# Reading the interface of a minibinder against a CoA-binding protein

Our starting design is a 69-residue minibinder that lays two helices, joined by a loop, against a CoA-binding domain-containing protein from Gammaproteobacteria.

Target sequence: MQNPLIVVLGASNKPHRYACKALKMLQEYGYHVIPVHPKLENIEGLVVKHQLGHIHEPVDTLTLYIGPQRVSPLIDDIITLKPSRVVLNPGTECEKLEQALIQNDISFVKDCTLIMLEQGRF

Starting design: SDEEERRRVERLAYRLAYREYLAAGPAVEPGEEDPDPVDADIAYMIRAYRRHLRELRAEARRRGFNLPQ

Every structure and change in binding described here is computed, and none has been confirmed by measurement.

The binder's second helix supplies most of the interface. Its V38, D41, I42 and M45 gather around target Y65 and the target loop holding P90 and G91. Binder D39 pairs with target R17, while binder I46 and Y49 meet the target helix running from L114 to Q119. From the first helix, binder E10, Y14 and Y21 reach target Q119, D111 and P90, respectively.

Each trial compares one mutation with the parent sequence, meaning the best design so far.

## Trial 1: P35→D

Suppose we introduce P35→D in the binder's loop. What happens to binding?

Result: Predicted binding stays put.

Binder P35 hydrogen-bonds to target R70 through its backbone, and aspartate does the same. A backbone bond need not depend on the side chain, which may explain the tolerance. The parent sequence is kept.

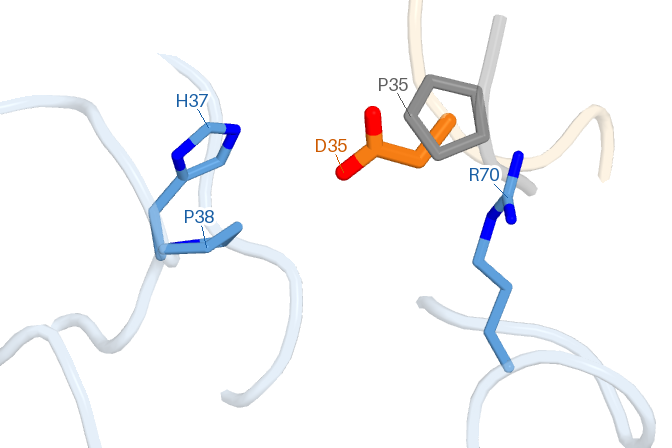
Binder P35→D near target H37, P38 and R70, with the old side chain gray, the new one orange and target residues blue. Throughout, dashed lines are the polar contacts of just the one model drawn; the description keeps to bonds found in a majority of the models.

## Trial 2: D36→I

Does D36→I, at the next loop position, strengthen or weaken the complex?

Result: It is predicted to do neither.

The aspartate only grazes target R17, Y65 and R70, and isoleucine only grazes R17. There seems to be little here to lose, and the mutation is set aside.

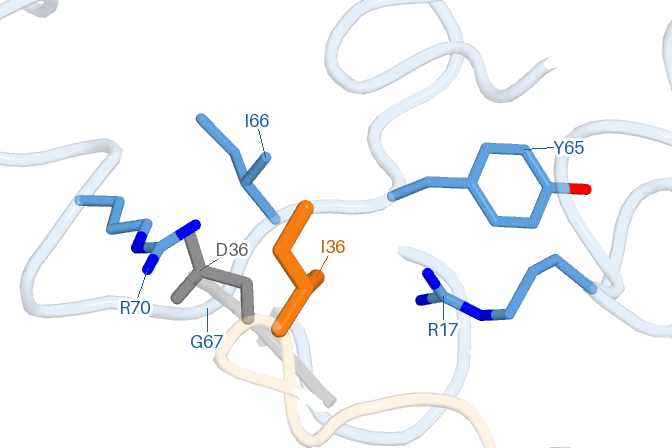
Binder D36→I with target R17, Y65 and R70.

## Trial 3: Y18→F

Claim: Y18→F, in the binder's first helix, improves on the parent sequence. Agree or disagree?

Result: Disagree; the two are predicted to be about equal.

Binder Y18 sits at the fringe, just brushing target E93 and K110. Without the hydroxyl, only the faint contact with K110 remains. That hydroxyl appears to contribute little in this design, and the parent sequence stands.

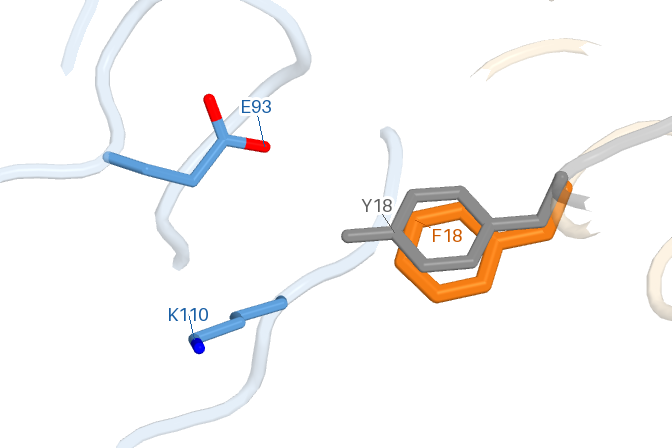
Binder Y18→F beside target E93 and K110.

## Trial 4: M45→Y

Which direction does affinity move with M45→Y, in the second helix?

Result: Downward, by prediction.

Methionine rests on target P90, and tyrosine touches both P90 and C112. Meanwhile, binder E10 loses its hydrogen bond to target Q119, and binder Y14 loses its bond to target D111 and its contact with I115. New bonds form to target K110 and E93, but apparently do not compensate. The rigid ring may disturb how the first helix sits, and M45 stays.

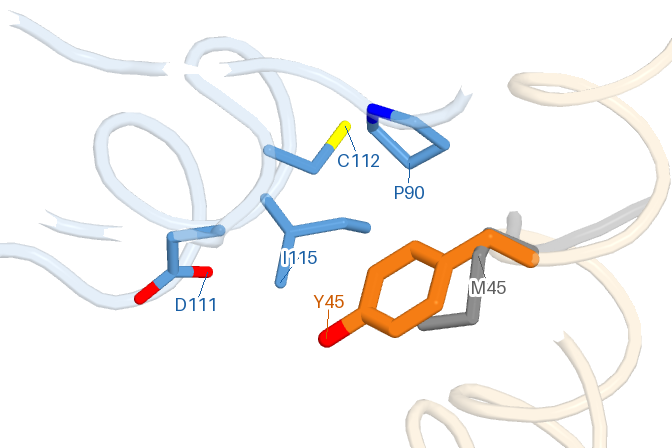
Binder M45→Y with target P90, D111, C112 and I115.

## Trial 5: I42→Y

Would you expect I42→Y, in the second helix, to help the binder engage the target?

Result: No, it is expected to hinder engagement.

Isoleucine nestles among target Y18, Y65 and P90. Tyrosine keeps those neighbors, reaches target N89, C112 and L114, and hydrogen-bonds to Y65 and the backbone of T113 and L114. More contacts need not mean a better fit: the ring probably crowds the site. It is not carried forward.

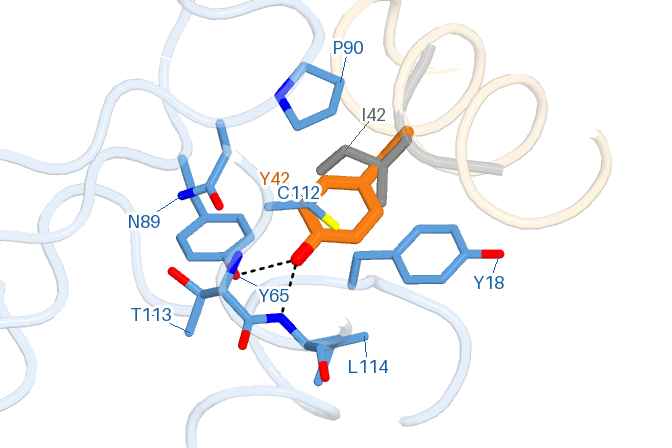
Binder I42→Y among target Y18, Y65, P90, T113 and L114.

## Trial 6: I42→F

Now we introduce I42→F at the same site. What happens to binding?

Result: Predicted binding decreases sharply.

Like tyrosine, phenylalanine extends beyond isoleucine's neighbors to target N89, C112 and L114, but it makes no hydrogen bonds. Binder D41 also comes away from target P90. Plausibly this ring brings the same crowding without the hydroxyl's partial compensation. I42 remains.

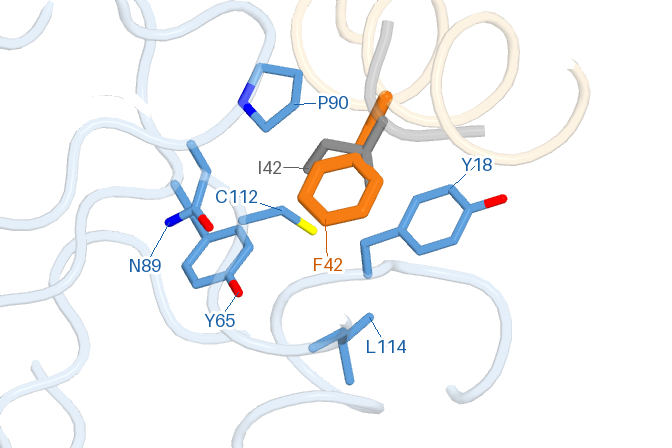
Binder I42→F among target Y18, Y65, N89, P90, C112 and L114.

## Trial 7: D39→E

Does D39→E, early in the second helix, strengthen or weaken the complex?

Result: Neither, according to the prediction.

Both acids lie against target R17 and Y18 and hydrogen-bond to the latter's backbone. The longer glutamate gives up the salt bridge with target R17, which suggests that this charge pair is dispensable. The parent sequence keeps D39.

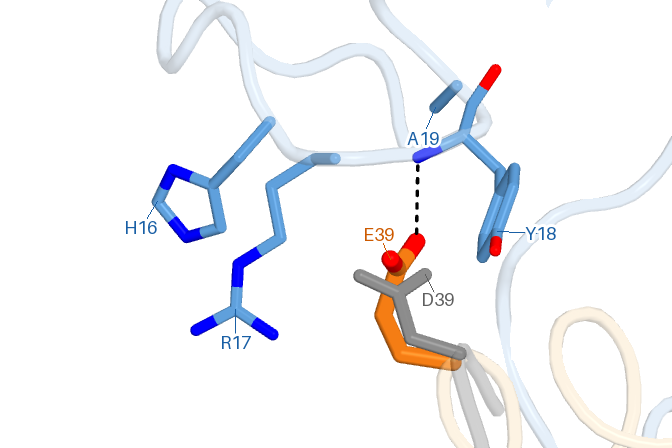
Binder D39→E beside target H16, R17, Y18 and A19.

## Trial 8: I46→S

Claim: I46→S, in the second helix, makes a better binder than the parent sequence. Agree or disagree?

Result: Disagree; computed binding is about equal.

Isoleucine touches target Y18, L114 and I115, whereas serine has no lasting contact. Elsewhere, binder Y14 gains a hydrogen bond to the backbone of target C112, and binder Y18 gains one to target E93. These may offset the loss, or position 46 may simply matter little. I46 is retained.

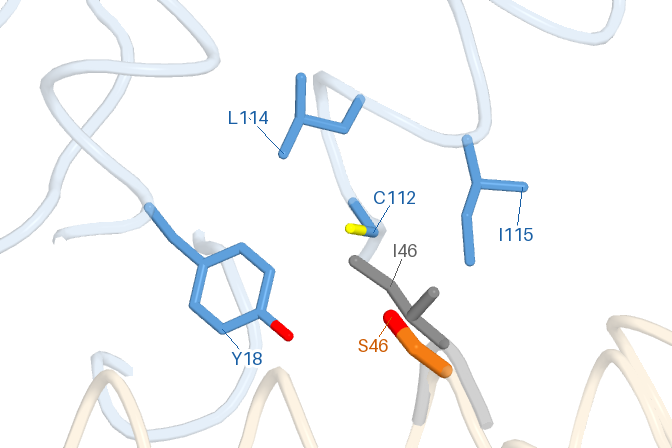
Binder I46→S with target Y18, C112, L114 and I115.

## Trial 9: I46→W

Which way does affinity move with the much bulkier I46→W?

Result: Nowhere; predicted affinity holds about steady.

Tryptophan keeps isoleucine's contacts with target Y18, L114 and I115 and adds E118. With both a small and a large replacement tolerated, this position seems to have spare room and little reward for filling it. The parent sequence is unchanged.

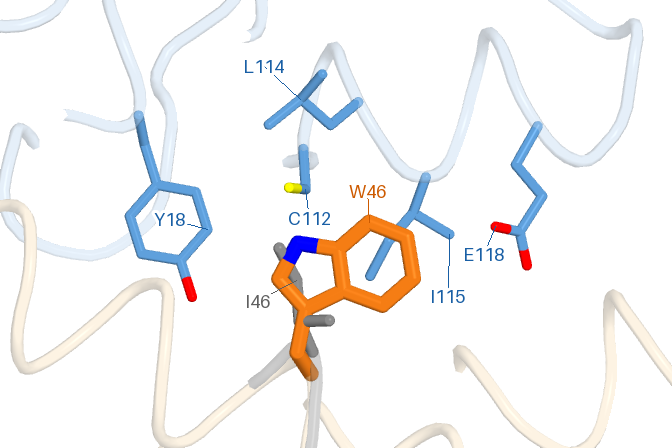
Binder I46→W with target Y18, L114, I115 and E118.

## Trial 10: V38→Y

Would you expect V38→Y, near the start of the second helix, to help engagement?

Result: No, it is predicted to hinder it.

Valine fits against target Y65, I66, G91 and T92. Tyrosine hydrogen-bonds to target R17 and the backbone of Y65, but loses I66 and T92. A compact nonpolar group likely suits the space between these loops better than a long ring does, and V38 stays.

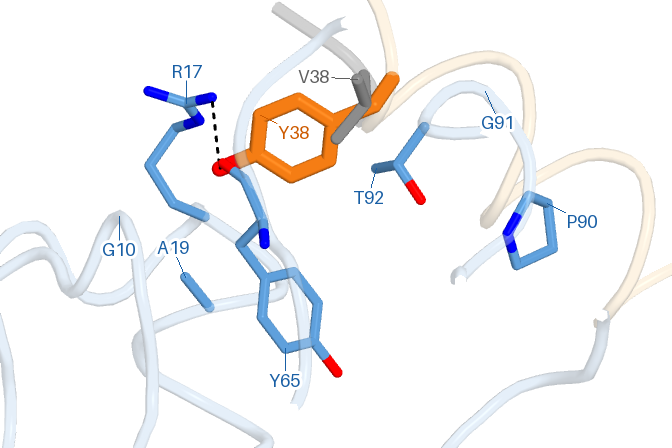
Binder V38→Y among target R17, Y65, G91 and T92.

## Trial 11: I42→S

Suppose we shrink position 42 with I42→S. What happens to binding?

Result: Modelled binding falls steeply.

Serine still touches target Y18 but loses isoleucine's contacts with Y65 and P90. Binder I46 picks up target C112, yet the short polar side chain probably leaves a largely nonpolar hollow underfilled. We keep I42.

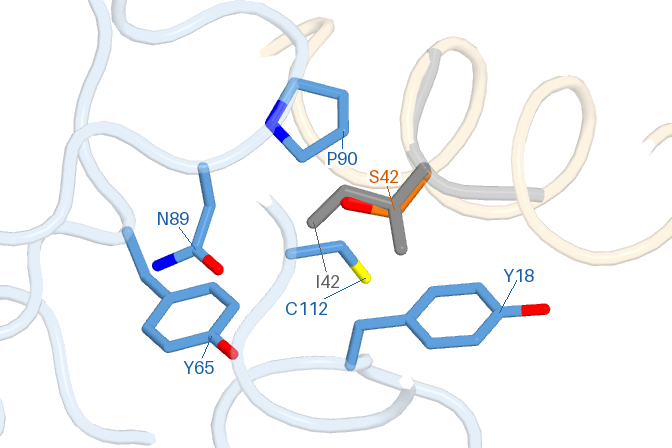
Binder I42→S with target Y18, Y65 and P90.

## Trial 12: E10→T

Does E10→T, in the first helix, strengthen or weaken the complex?

Result: It weakens the modelled complex.

Glutamate lies along target Q119 and hydrogen-bonds to it through the binder's backbone. Threonine hardly reaches that residue, and a new bond from binder Y18 to target E93 does not rescue it. A short, branched side chain may suit both the contact and the helix less well. E10 stays.

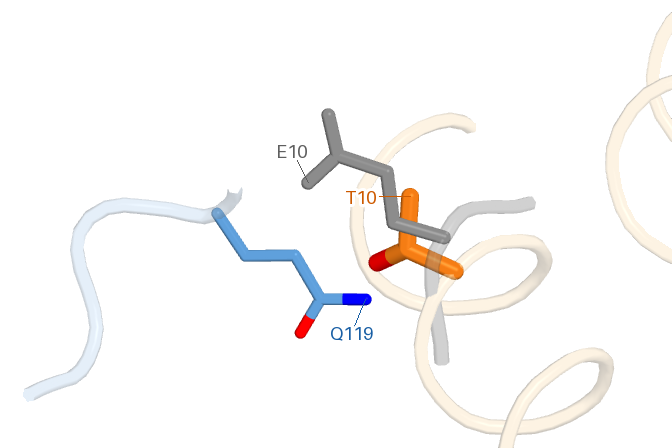
Binder E10→T beside target Q119.

## Trial 13: D41→S

Claim: D41→S, in the second helix, beats the parent sequence. Agree or disagree?

Result: Agree, it is predicted to bind better.

Aspartate presses against target P90 and G91, which offer no positive charge to balance it. Serine touches only P90, and binder Y21 now contacts and hydrogen-bonds to target E93. Removing the acid may ease both the cost of burying a charge and repulsion from target E93. This variant becomes the parent sequence.

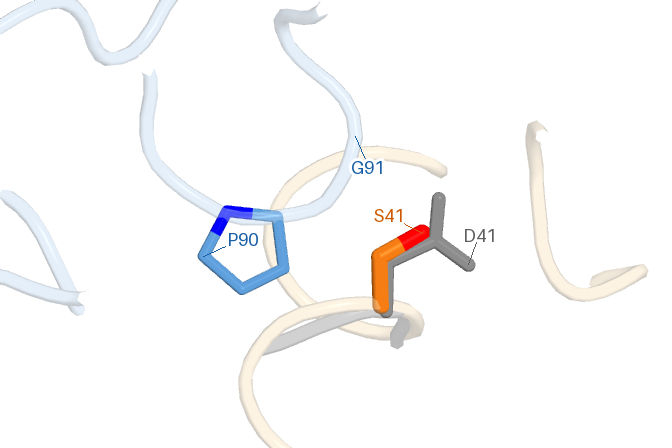
Binder D41→S beside target P90 and G91.

## Trial 14: I42→D

With S41 in place, which direction does affinity move with I42→D?

Result: Computed affinity moves downward.

Of isoleucine's partners, aspartate keeps target Y18 and loses Y65 and P90. Binder D39 also stops resting on target Y18, although binder I46 gains contact with target C112 and L114. A charge is probably unwelcome among these rings, and the mutation is dropped.

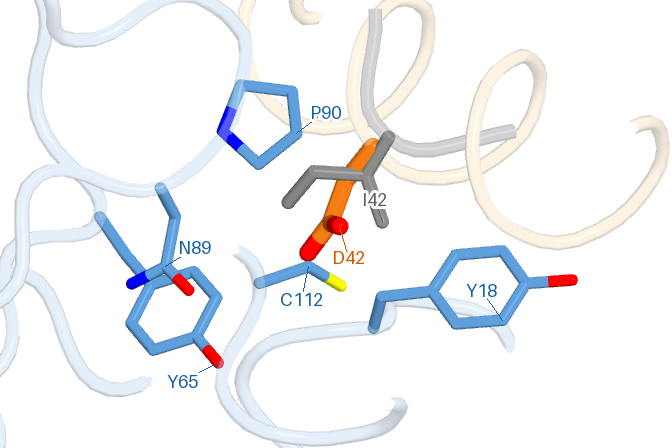
Binder I42→D with target Y18, Y65 and P90.

## Trial 15: I42→M

Would you expect I42→M to help the binder engage the target?

Result: No, predicted engagement seems unaffected.

Methionine holds on to target Y18 and P90 and trades Y65 for C112, while binder I46 loses target Y18. Being nonpolar and flexible, methionine can presumably adapt where rigid rings cannot. With no clear gain, I42 remains.

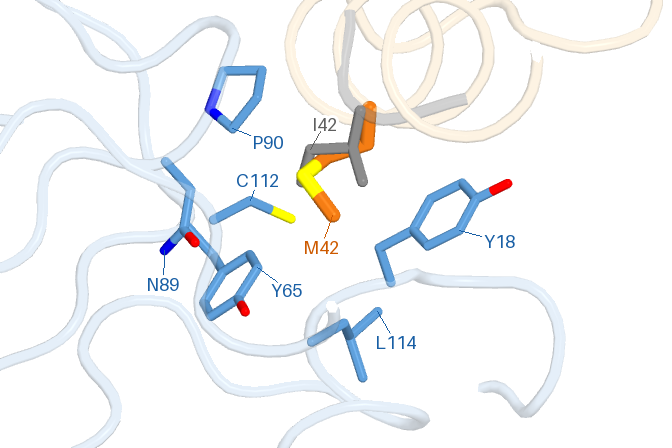
Binder I42→M among target Y18, Y65, P90 and C112.

## Trial 16: Y14→T

Next we introduce Y14→T in the first helix. What happens to binding?

Result: Predicted binding increases.

Tyrosine lies on target D111 and I115 and hydrogen-bonds to D111. Threonine bonds to target Q119 instead. On the second helix, binder I42 gains target N89, and binder M45 and I46 both gain target C112. Removing the ring may let that helix settle more snugly. T14 joins S41 in the parent sequence.

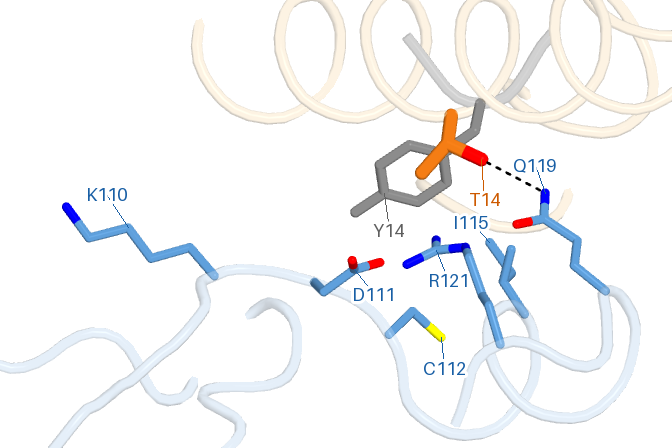
Binder Y14→T with target D111, C112, I115 and Q119.

## Trial 17: I42→N

Does I42→N strengthen or weaken this complex?

Result: It does neither in the prediction.

Asparagine keeps target Y18 and P90, loses Y65 and N89, and hydrogen-bonds to the backbone of P90. That bond may repay the lost packing without burying a charge. Aspartate was tried in a different parent sequence, however, so the two are not strictly comparable. I42 is kept.

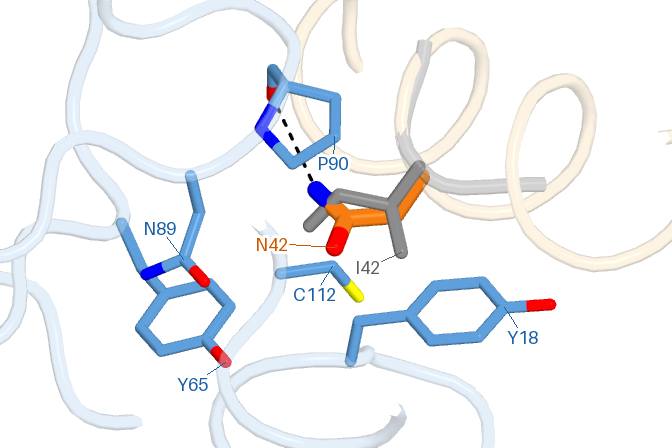
Binder I42→N among target Y18, Y65, N89 and P90.

## Trial 18: D39→Y

Claim: D39→Y, in the second helix, binds better than the parent sequence. Agree or disagree?

Result: Disagree; modelled binding is about the same.

Tyrosine gives up the salt bridge to target R17 and the bond to the backbone of target Y18, but lies against both residues and H16. Binder D34 now pairs with target R17 and bonds to H16, perhaps covering the loss. The mutation is not adopted.

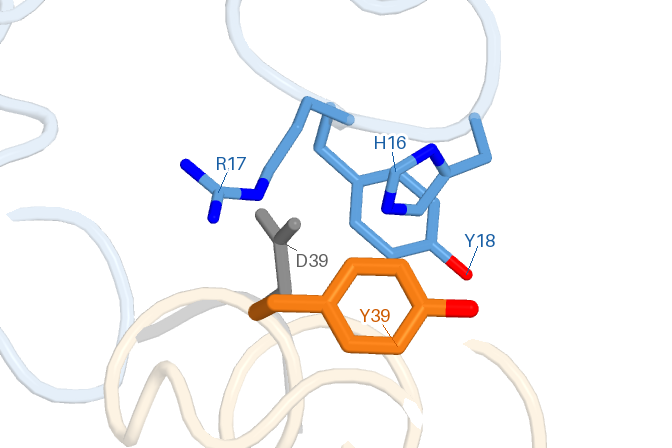
Binder D39→Y beside target H16, R17 and Y18.

## The best design and what this target wants

The best of the series carries D41→S and Y14→T, and is predicted to bind far better than the start, with a confidently modelled interface.

Final design: SDEEERRRVERLATRLAYREYLAAGPAVEPGEEDPDPVDASIAYMIRAYRRHLRELRAEARRRGFNLPQ

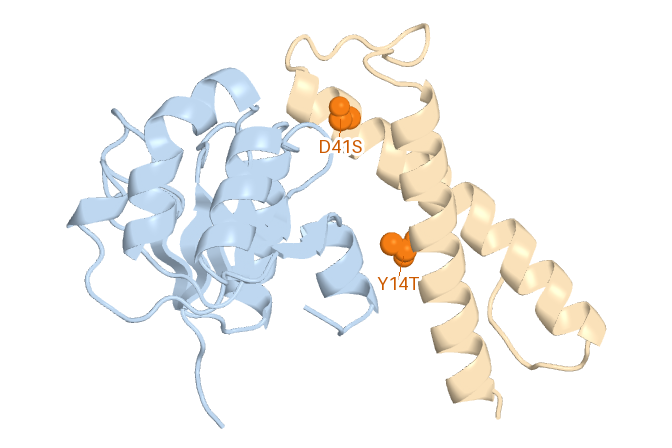
The final complex, with the target pale blue, the binder pale orange and the side chains from D41→S and Y14→T as orange spheres.

The predictions favor a closely fitted second helix over target Y18, Y65 and P90. Binder position 42 calls for a medium-sized, uncharged side chain: isoleucine serves, methionine and asparagine match it where tried, and tyrosine, phenylalanine, serine and aspartate fall short. Valine at 38 and methionine at 45 are each preferred to tyrosine.

Around that core, the predictions favor small polar residues, serine at binder position 41 and threonine at 14, with glutamate kept at 10 against target Q119. Binder positions 18, 35, 36, 39 and 46 tolerate the replacements tried. The things to avoid appear to be aromatic bulk in the core, too small a residue at 42, and negative charge against the target's P90 loop.